Mutating a nanobody against a DUF4426 protein

A glutamate on a strand stood out in the binding site, a charged side chain among neighbours such as glycine, alanine and threonine. It belonged to the target, a DUF4426 domain-containing protein from Solimonas, shown here possibly as a single domain. All structures and effects described here were predicted by a structural model and have not been verified by experiment.

Target sequence: MPMAVRGPRLLAAGLLLALAAACGRAPPPPASGLEVEGGSLSFSAVQGQPAPPPPQTLVVRVDKDKAKRIGTGPAVGETADWFTARIDGEPPELKLVVSITRTTLPPGDYRAQLEVATGDAQENLLQTRPIELNYRVLFRP

Starting nanobody: EVQLVESGGGLVQAGESLRLSCAASGSNYGINAMGWYRQPPGKQREGVAAITNYGKISYAESVKGRFAISKANAKNTVYLQMNSLRPEDTAVYYCKVEQYGFEYWGQGTQVTVSS

The predicted pose of the binder on its target:
Amino acid sequence: MPMAVRGPRLLAAGLLLALAAACGRAPPPPASGLEVEGGSLSFSAVQGQPAPPPPQTLVVRVDKDKAKRIGTGPAVGETADWFTARIDGEPPELKLVVSITRTTLPPGDYRAQLEVATGDAQENLLQTRPIELNYRVLFRP
Amino acid sequence: EVQLVESGGGLVQAGESLRLSCAASGSNYGINAMGWYRQPPGKQREGVAAITNYGKISYAESVKGRFAISKANAKNTVYLQMNSLRPEDTAVYYCKVEQYGFEYWGQGTQVTVSS
């Protein structure tokens, strides 16, 4: 007569189903396949300071089912040479890390654009997202 | 879908010149660097010359003063002017472009320099 399923095992099975339901609520991938949280970064330095400002990051979300490669670089026509960028981490959530490479520019406000890009397995370009970089160089006190 | 078309290779005598070209087509957003590599017979592929989107140029020591890299931005085309060619310059020459850290290679063009 004993049931194939006992009361404690029914409760354990129910608990496992509740845990599976919670796991099934992971955030969905970005609908467009590529999203960058925020569209700009701002840096400042005193002209000629010995250390550049700290690197800054933006969160990058990618749908790994749609994109097999991710990269970053200056936008088309961008000639600014005062920044560098890299992508760190693993899909679906990565970091765009941007660093200032020069503090010797004349005082003023500088603007540049970089892009985050996705590619397929053959590295054909799929999507890009622009990031505006703002860099203020201050007069020495 | 970046496609690279190399041209300008051939057979020449030592001391002569050749000019290679490599045109990049397709979706060309953000080309960051273009360059030339070569593979001599029986040897590993080696860098020859490179130019960045902001014009920084580098050369292998063995070609400095004889080779000149240049580009035409409006055409996404890179050139390699090869002067005073020597038999040891004999190789398959490959174009490479970089776009957002993605690398694209041409199929190569043969350069043969006879003595």
């Amino acid at each position: 007569m004993p049931m194939a399923v006992r009361g404690p095992r029914l409760l354990a099975a129910g608990l496992l189903l509740a845990l599976a339901a919670a796991c099934g609520r992971a955030p969905p991938p970005p609908a467009s396949g590529l999203e960058v949280e925020g569209g700009s970064l701002s840096f400042s330095a005193v002209q000629g300071q010995p250390a550049p400002p700290p690197p800054q990051t933006l969160v990058v979300r990618v749908d790994k089912d749609k994109a097999k490669r991710i990269g970053t670089g200056p936008a088309v026509g961008e000639t600014a040479d005062w920044f560098t960028a890299r992508i760190d981490g693993e899909p679906p959530e990565l970091k765009l890390v941007v660093s200032i490479t020069r503090t010797t520019l004349p005082p003023g406000d500088y603007r540049a654009q970089l892009e985050v890009a996705t590619g397929d397995a053959q590295e054909n370009l799929l999507q890009t997202r622009p990031i505006e970089l703002n860099y203020r160089v201050l007069f020495r006190p | 879908e970046v496609q690279l078309v190399e041209s300008g290779g051939g057979l020449v005598q030592a001391g002569e010149s050749l000019r290679l070209s490599c045109a990049a087509s397709g979706s060309n957003y953000g080309i960051n660097a273009m360059g030339w590599y070569r593979q001599p017979p029986g040897k590993q592929r080696e860098g020859v010359a490179a130019i960045t989107n902001y014009g920084k140029i580098s050369y292998a020591e063995s070609v400095k003063g004889r080779f000149a890299i240049s580009k035409a931005n409006a055409k996404n085309t890179v050139y390699l002017q090869m002067n005073s060619l020597r038999p040891e310059d004999t190789a398959v020459y490959y174009c490479k472009v970089e776009q957002y850290g993605f690398e694209y290679w041409g199929q190569g063009t043969q350069v043969t320099v006879s003595s």

Numbering is sequential along each chain, with no antibody scheme. The nanobody's CDR3 loop lay against the target's strands, including that glutamate, Glu115, while CDR1 and CDR2 met the loop around target Val76 and Glu78. Each step made one mutation in the working design, the best binder up to that point.

Step 1 was Y100D, in CDR3. Tyr100 had hydrogen-bonded to target Glu115, paired backbones with Thr72, and packed against Thr72, Gly73, Glu115, Ala117, Leu125 and Thr128. With this mutation, the binder was predicted to bind less strongly. No reliable pose emerged. Aspartate probably covered too little surface and brought a negative charge close to Glu115.

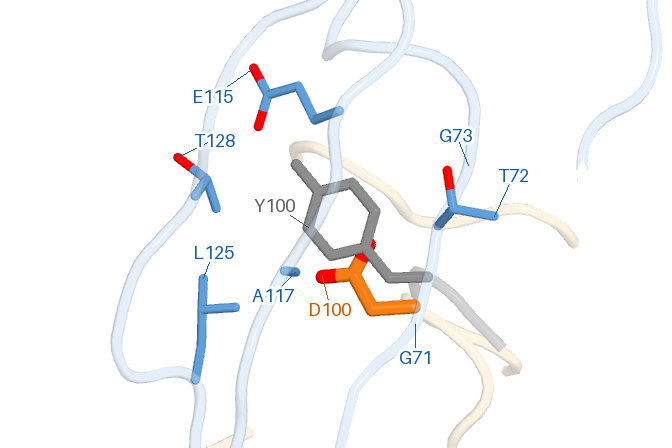
Y100D laid onto the earlier pose, with the old side chain gray, the new one orange, and target residues including Thr72, Glu115 and Leu125 blue. Each close-up shows one of several predicted models, with close polar atoms joined by dashes; the description keeps to bonds found in a majority of the models.

Step 2 was F102L, also in CDR3. Phe102 had rested on the target's Arg69 to Gly71, Ala117 to Gly119, and Glu123. The variant seemed, in the model, to bind less strongly than the working design, and could not be placed with confidence. Glycines leave a flat surface, which a ring probably covers better than a branched chain.

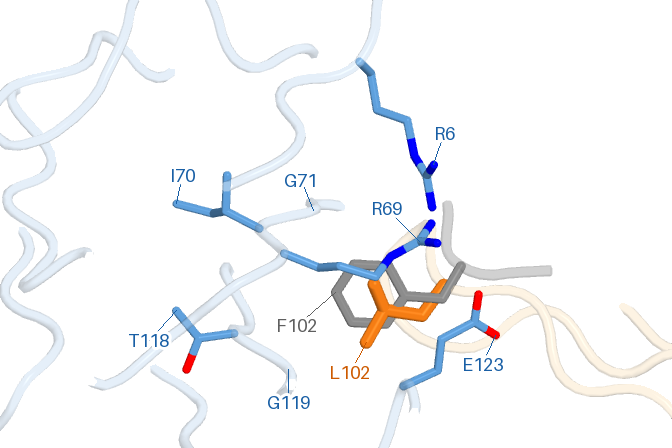
F102L beside target Arg69, Ile70, Gly71 and Gly119.

Step 3 was Y29S, in CDR1, where tyrosine had leaned on target Val76 and Leu125. The predicted grip tightened. Ser29 hydrogen-bonded to Glu115 and the Val76 backbone, and the pose shifted. Binder Gly30 paired backbones with target Pro74, Tyr54 reached target Asp81, and the binder's Glu1 moved its hydrogen bond from Asn124 to the Leu125 backbone, although Glu103 lost its bond to target Glu123. The small hydroxyl side chain likely let CDR1 settle closer. Y29S joined the working design.

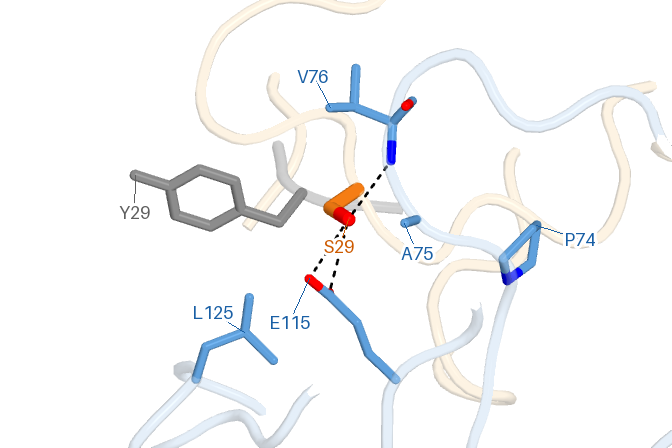
Y29S near target Pro74, Val76, Glu115 and Leu125.

Step 4 was F102N. The ring now lay on target Arg69, Ile70, Gly119 and Glu123. The binder with asparagine was expected to bind far less avidly. Its placement was uncertain, and a short polar amide was presumably a poor substitute for a broad nonpolar face.

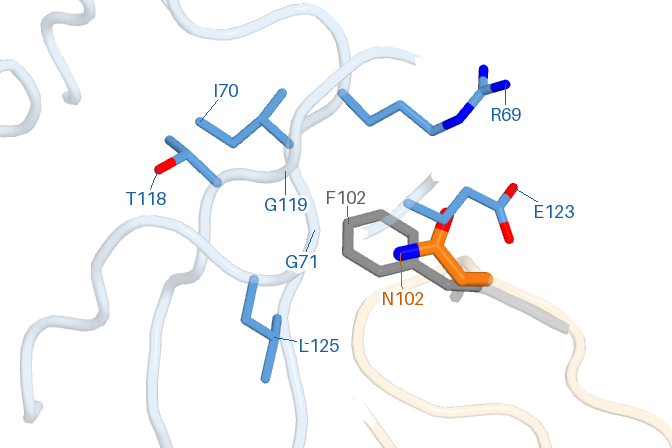
F102N laid onto the earlier pose, near target Arg69, Ile70, Gly119 and Glu123.

Step 5 was Y100H, replacing the tyrosine that bonded to target Glu115 and stretched from Gly71 to Thr128. Afterwards the computed affinity was far lower, and no dependable pose was found. Histidine is aromatic, but was probably too short to fill the space and reach the glutamate together.

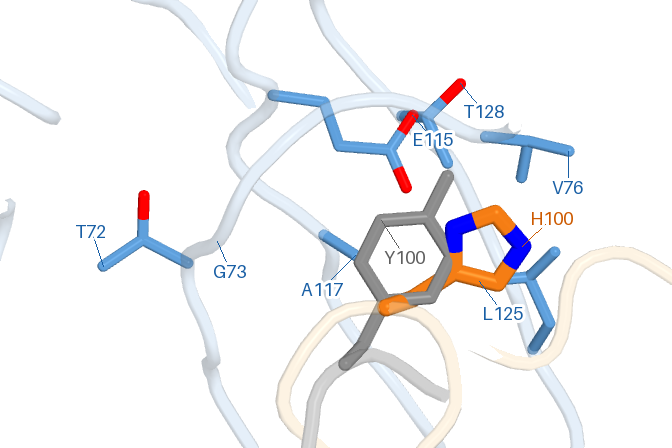
Y100H among target Thr72, Glu115, Ala117 and Leu125.

Step 6 was F102M, again removing the ring from target Arg69, Ile70, Gly119 and Glu123. The variant showed much poorer predicted binding and no trustworthy pose. Methionine is nonpolar but flexible, suggesting that this patch needed a rigid, flat shape as well as hydrophobicity.

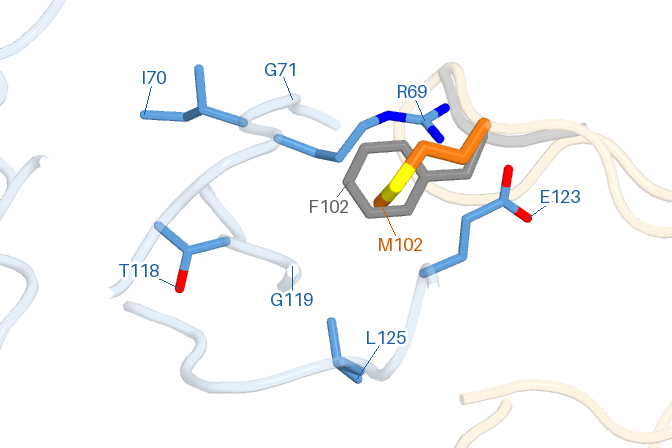
F102M beside target Arg69, Ile70, Gly119 and Glu123.

Step 7 was N32D, in CDR1. Asn32 had hydrogen-bonded to the backbone of target Thr72. Mutated this way, the binder was predicted to bind far less strongly, and its position was unresolved. Aspartate has nearly the same shape but cannot donate a hydrogen bond, so it may have left a charge facing a backbone carbonyl.

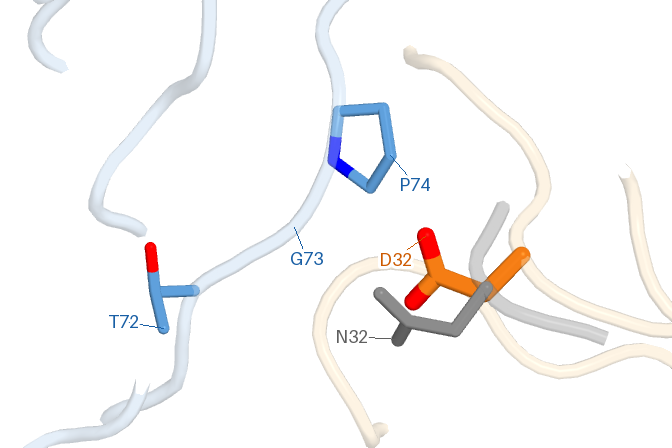
N32D next to target Thr72, Gly73 and Pro74.

Step 8 was N53S, in CDR2, where asparagine had packed against target Pro74. In the model, the variant appeared to bind about as strongly as the working design. Ser53 only grazed Pro74 and Ala80, and nearby packing rearranged, with Tyr54 leaving target Asp81. Asparagine had apparently contributed little, and it stayed in place.

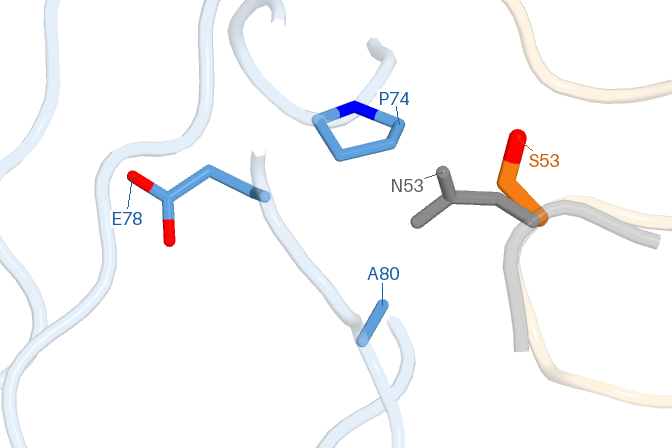
N53S near target Pro74, Glu78 and Ala80.

Step 9 was Y54W, at the CDR2 tyrosine that rested on target Asp81. The modelled grip loosened greatly. With no convincing pose, the cause was unclear, though the larger ring may not have fitted.

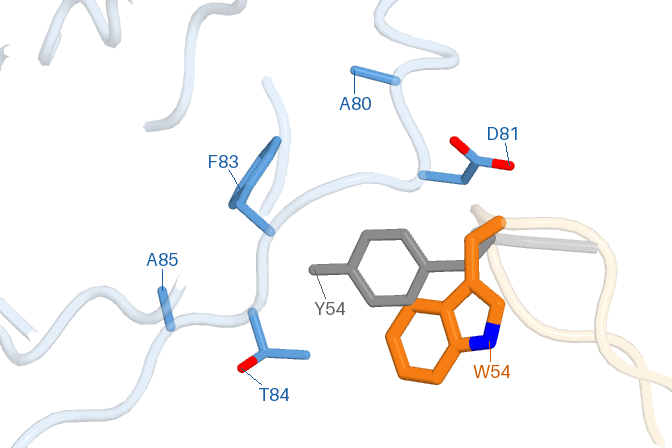
Y54W laid onto the earlier pose, near target Ala80, Asp81 and Thr84.

Step 10 was N53H, returning to the asparagine on target Pro74. The binder with histidine was expected to bind more avidly than the working design. His53 kept the proline contact and added a hydrogen bond to the Glu78 backbone. Its ring could probably pack and bond at once, which neither asparagine nor serine had managed in this pose. N53H was carried forward.

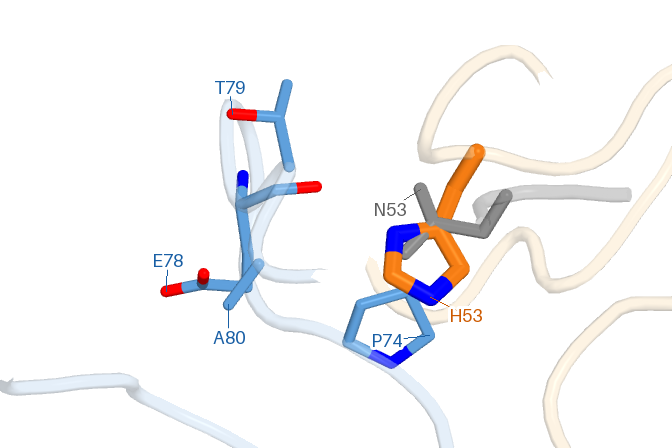
N53H beside target Pro74, Glu78 and Thr79.

Step 11 was A33T, at a CDR1 alanine with no lasting target contact. After the mutation, predicted affinity was far lower. Thr33 made no steady contact either, but the pose shifted, breaking the bonds from Ser29 to target Glu115 and from Gly30 to target Pro74. The branched side chain may have disturbed CDR1 from within the nanobody.

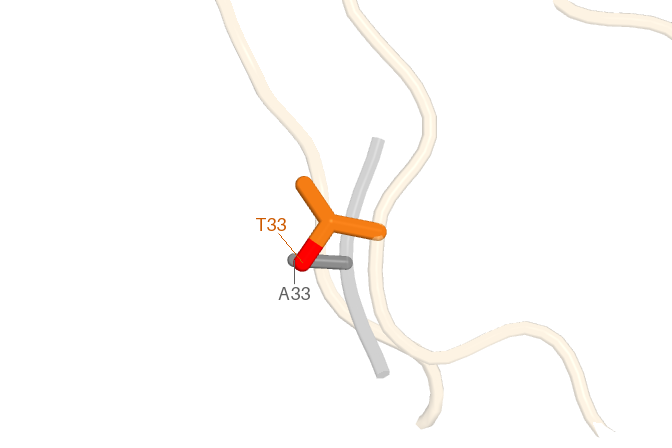
A33T, with no target residue close enough to be drawn.

Step 12 tried F102L on the updated working design, where the ring covered target Arg69, Ile70 and Gly71. The variant showed much poorer computed binding. Leu102 held only Arg69, the pose moved, and His53 lost its bond to target Glu78. This supported the idea that the flat ring helped seat the whole binder.

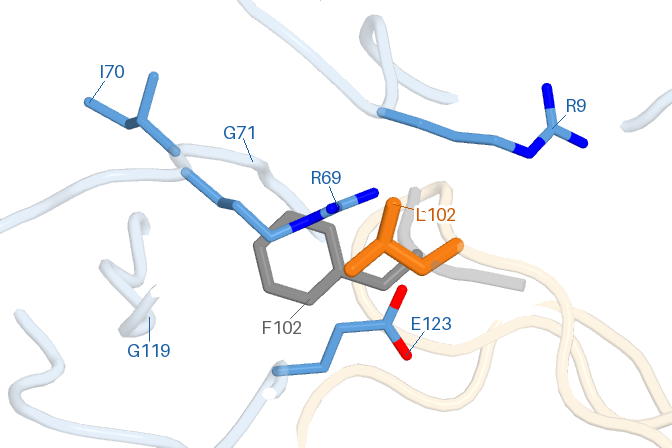
F102L near target Arg69, Ile70, Gly71 and Glu123.

Step 13 was S29N. Serine had hydrogen-bonded to target Glu115 and the Val76 backbone. With asparagine there, the binder was predicted to bind less strongly. Asn29 made neither bond and lay against target Leu125, which binder Glu1 no longer touched. Like tyrosine, it was probably too large for serine's niche.

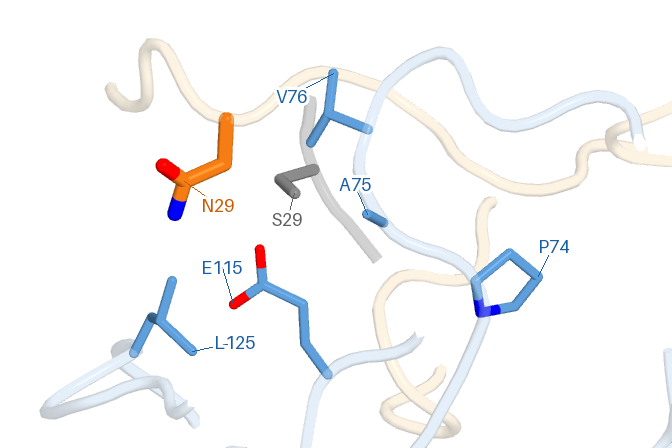
S29N near target Val76, Glu115 and Leu125.

Step 14 tried Y100H on the updated working design, where tyrosine still bonded to target Glu115 and packed widely around it. The variant seemed, by prediction, to bind far less strongly. In a shifted pose His100 did bond to Glu115, but packed only against Ala117. The hydrogen bond was evidently insufficient without tyrosine's broad coverage.

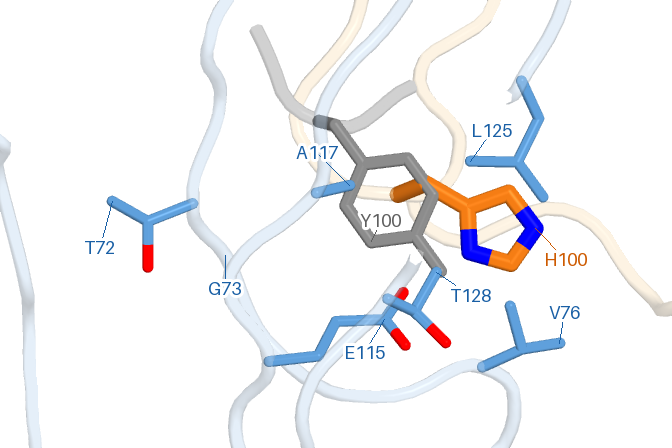
Y100H beside target Thr72, Glu115, Ala117 and Thr128.

Step 15 was N32L. In this working design, Asn32 only brushed target Thr72, Gly73 and Pro74. The computed grip loosened. Leu32 packed on Pro74 and His53 gained contacts with target Thr79 and Ala80, but the shifted pose cost Ser29 its bond to Glu115. Together with aspartate, leucine suggested that a neutral polar group suited this spot.

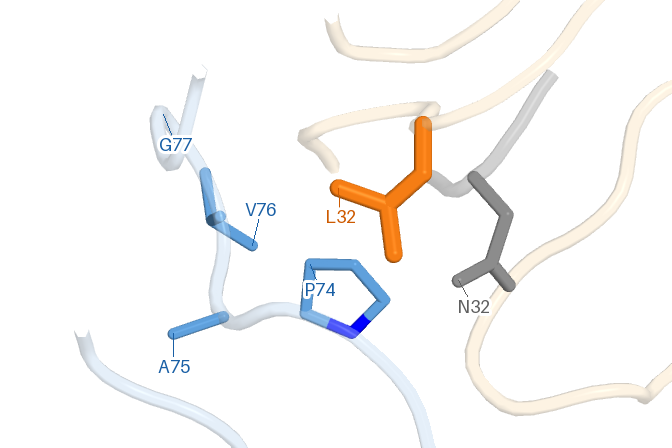
N32L with the old binder laid onto the new pose, near target Pro74, Ala75 and Val76.

Step 16 was I31V, at a CDR1 isoleucine in marginal contact with target Pro74. The binder with valine was expected to bind less avidly. Val31 had no steady contact, and the pose shifted, again gaining His53 contacts while parting Ser29 from target Glu115. Isoleucine's extra carbon may have supported the shape of the loop.

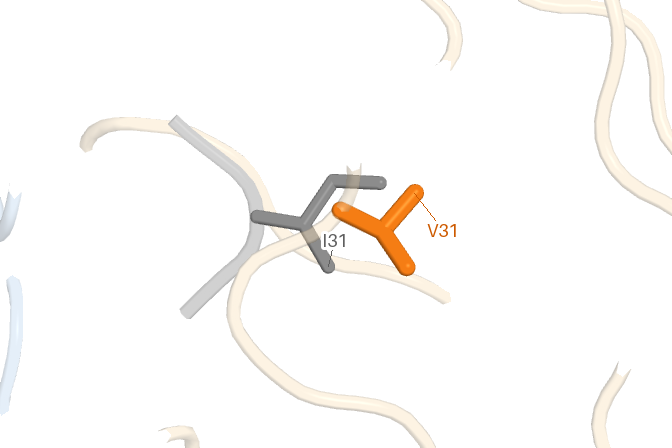
I31V with the old binder laid onto the new pose and no target residue close enough to be drawn.

Step 17 was Y104R, in CDR3. Tyr104 had packed against target Glu123 and hydrogen-bonded to its backbone. After the mutation, modelled affinity was higher. Arg104 kept the backbone bond and added a salt bridge to Glu123, which Phe102 now touched too. The likely gain came from pairing opposite charges without giving up the existing bond. Y104R was kept.

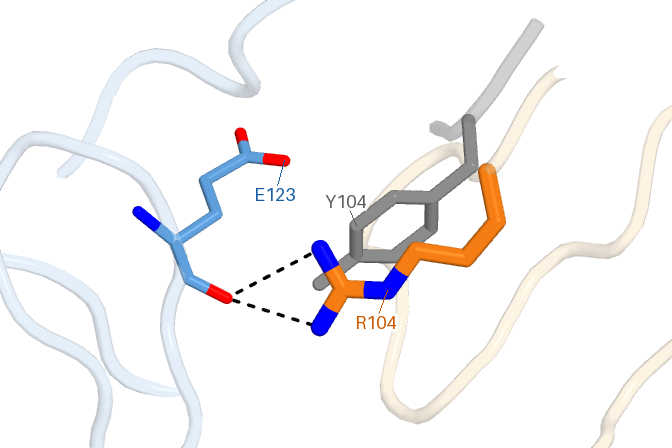
Y104R beside target Glu123.

Step 18 was G101W, at a CDR3 glycine that just skimmed target Thr72. The variant showed much poorer predicted binding. Trp101 bonded through its backbone to target Arg6 and spread over Arg69 to Gly71, Ala117 to Gly119, Glu123 and Leu125. However, the pose shifted, Ser29 lost Glu115, and Tyr100 lost target Gly73. Tryptophan probably crowded the patch used by Phe102, so its new contacts came at the expense of the overall fit.

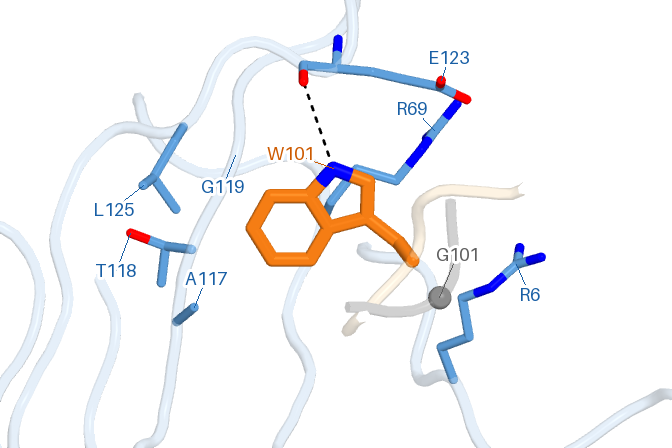
G101W with the old binder laid onto the new pose, near target Arg6, Arg69, Ala117 and Glu123.

The best design overall was Y29S/N53H/Y104R. It was predicted to bind far more strongly than the starting nanobody, with a confidently modelled interface.

Final nanobody: EVQLVESGGGLVQAGESLRLSCAASGSNSGINAMGWYRQPPGKQREGVAAITHYGKISYAESVKGRFAISKANAKNTVYLQMNSLRPEDTAVYYCKVEQYGFERWGQGTQVTVSS

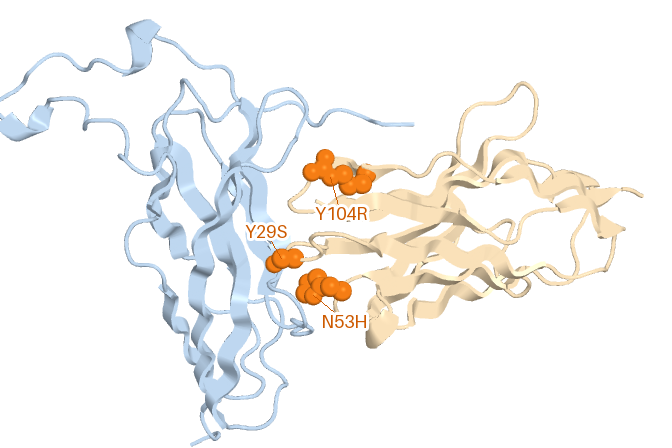
The final complex, with the target pale blue, the binder pale orange, and the side chains that differ from the start as orange spheres.

For this target, the predictions favored two aromatic anchors in CDR3: Tyr100, covering the strands and bonding to target Glu115, and Phe102, lying over target Arg69, Ile70 and Gly119. Around them, they favored a small hydroxyl at binder position 29 for Glu115, a neutral amide at 32 for the Thr72 backbone, histidine at 53 for Pro74 and the Glu78 backbone, tyrosine at 54 by Asp81, and a positive side chain at 104 for Glu123. They argued against smaller or non-aromatic anchors, negative charge at 32 or 100, added bulk at 29, 33, 54 or 101, and trimming Ile31. New contacts tended not to pay when the binder shifted and Ser29 lost its hold on Glu115.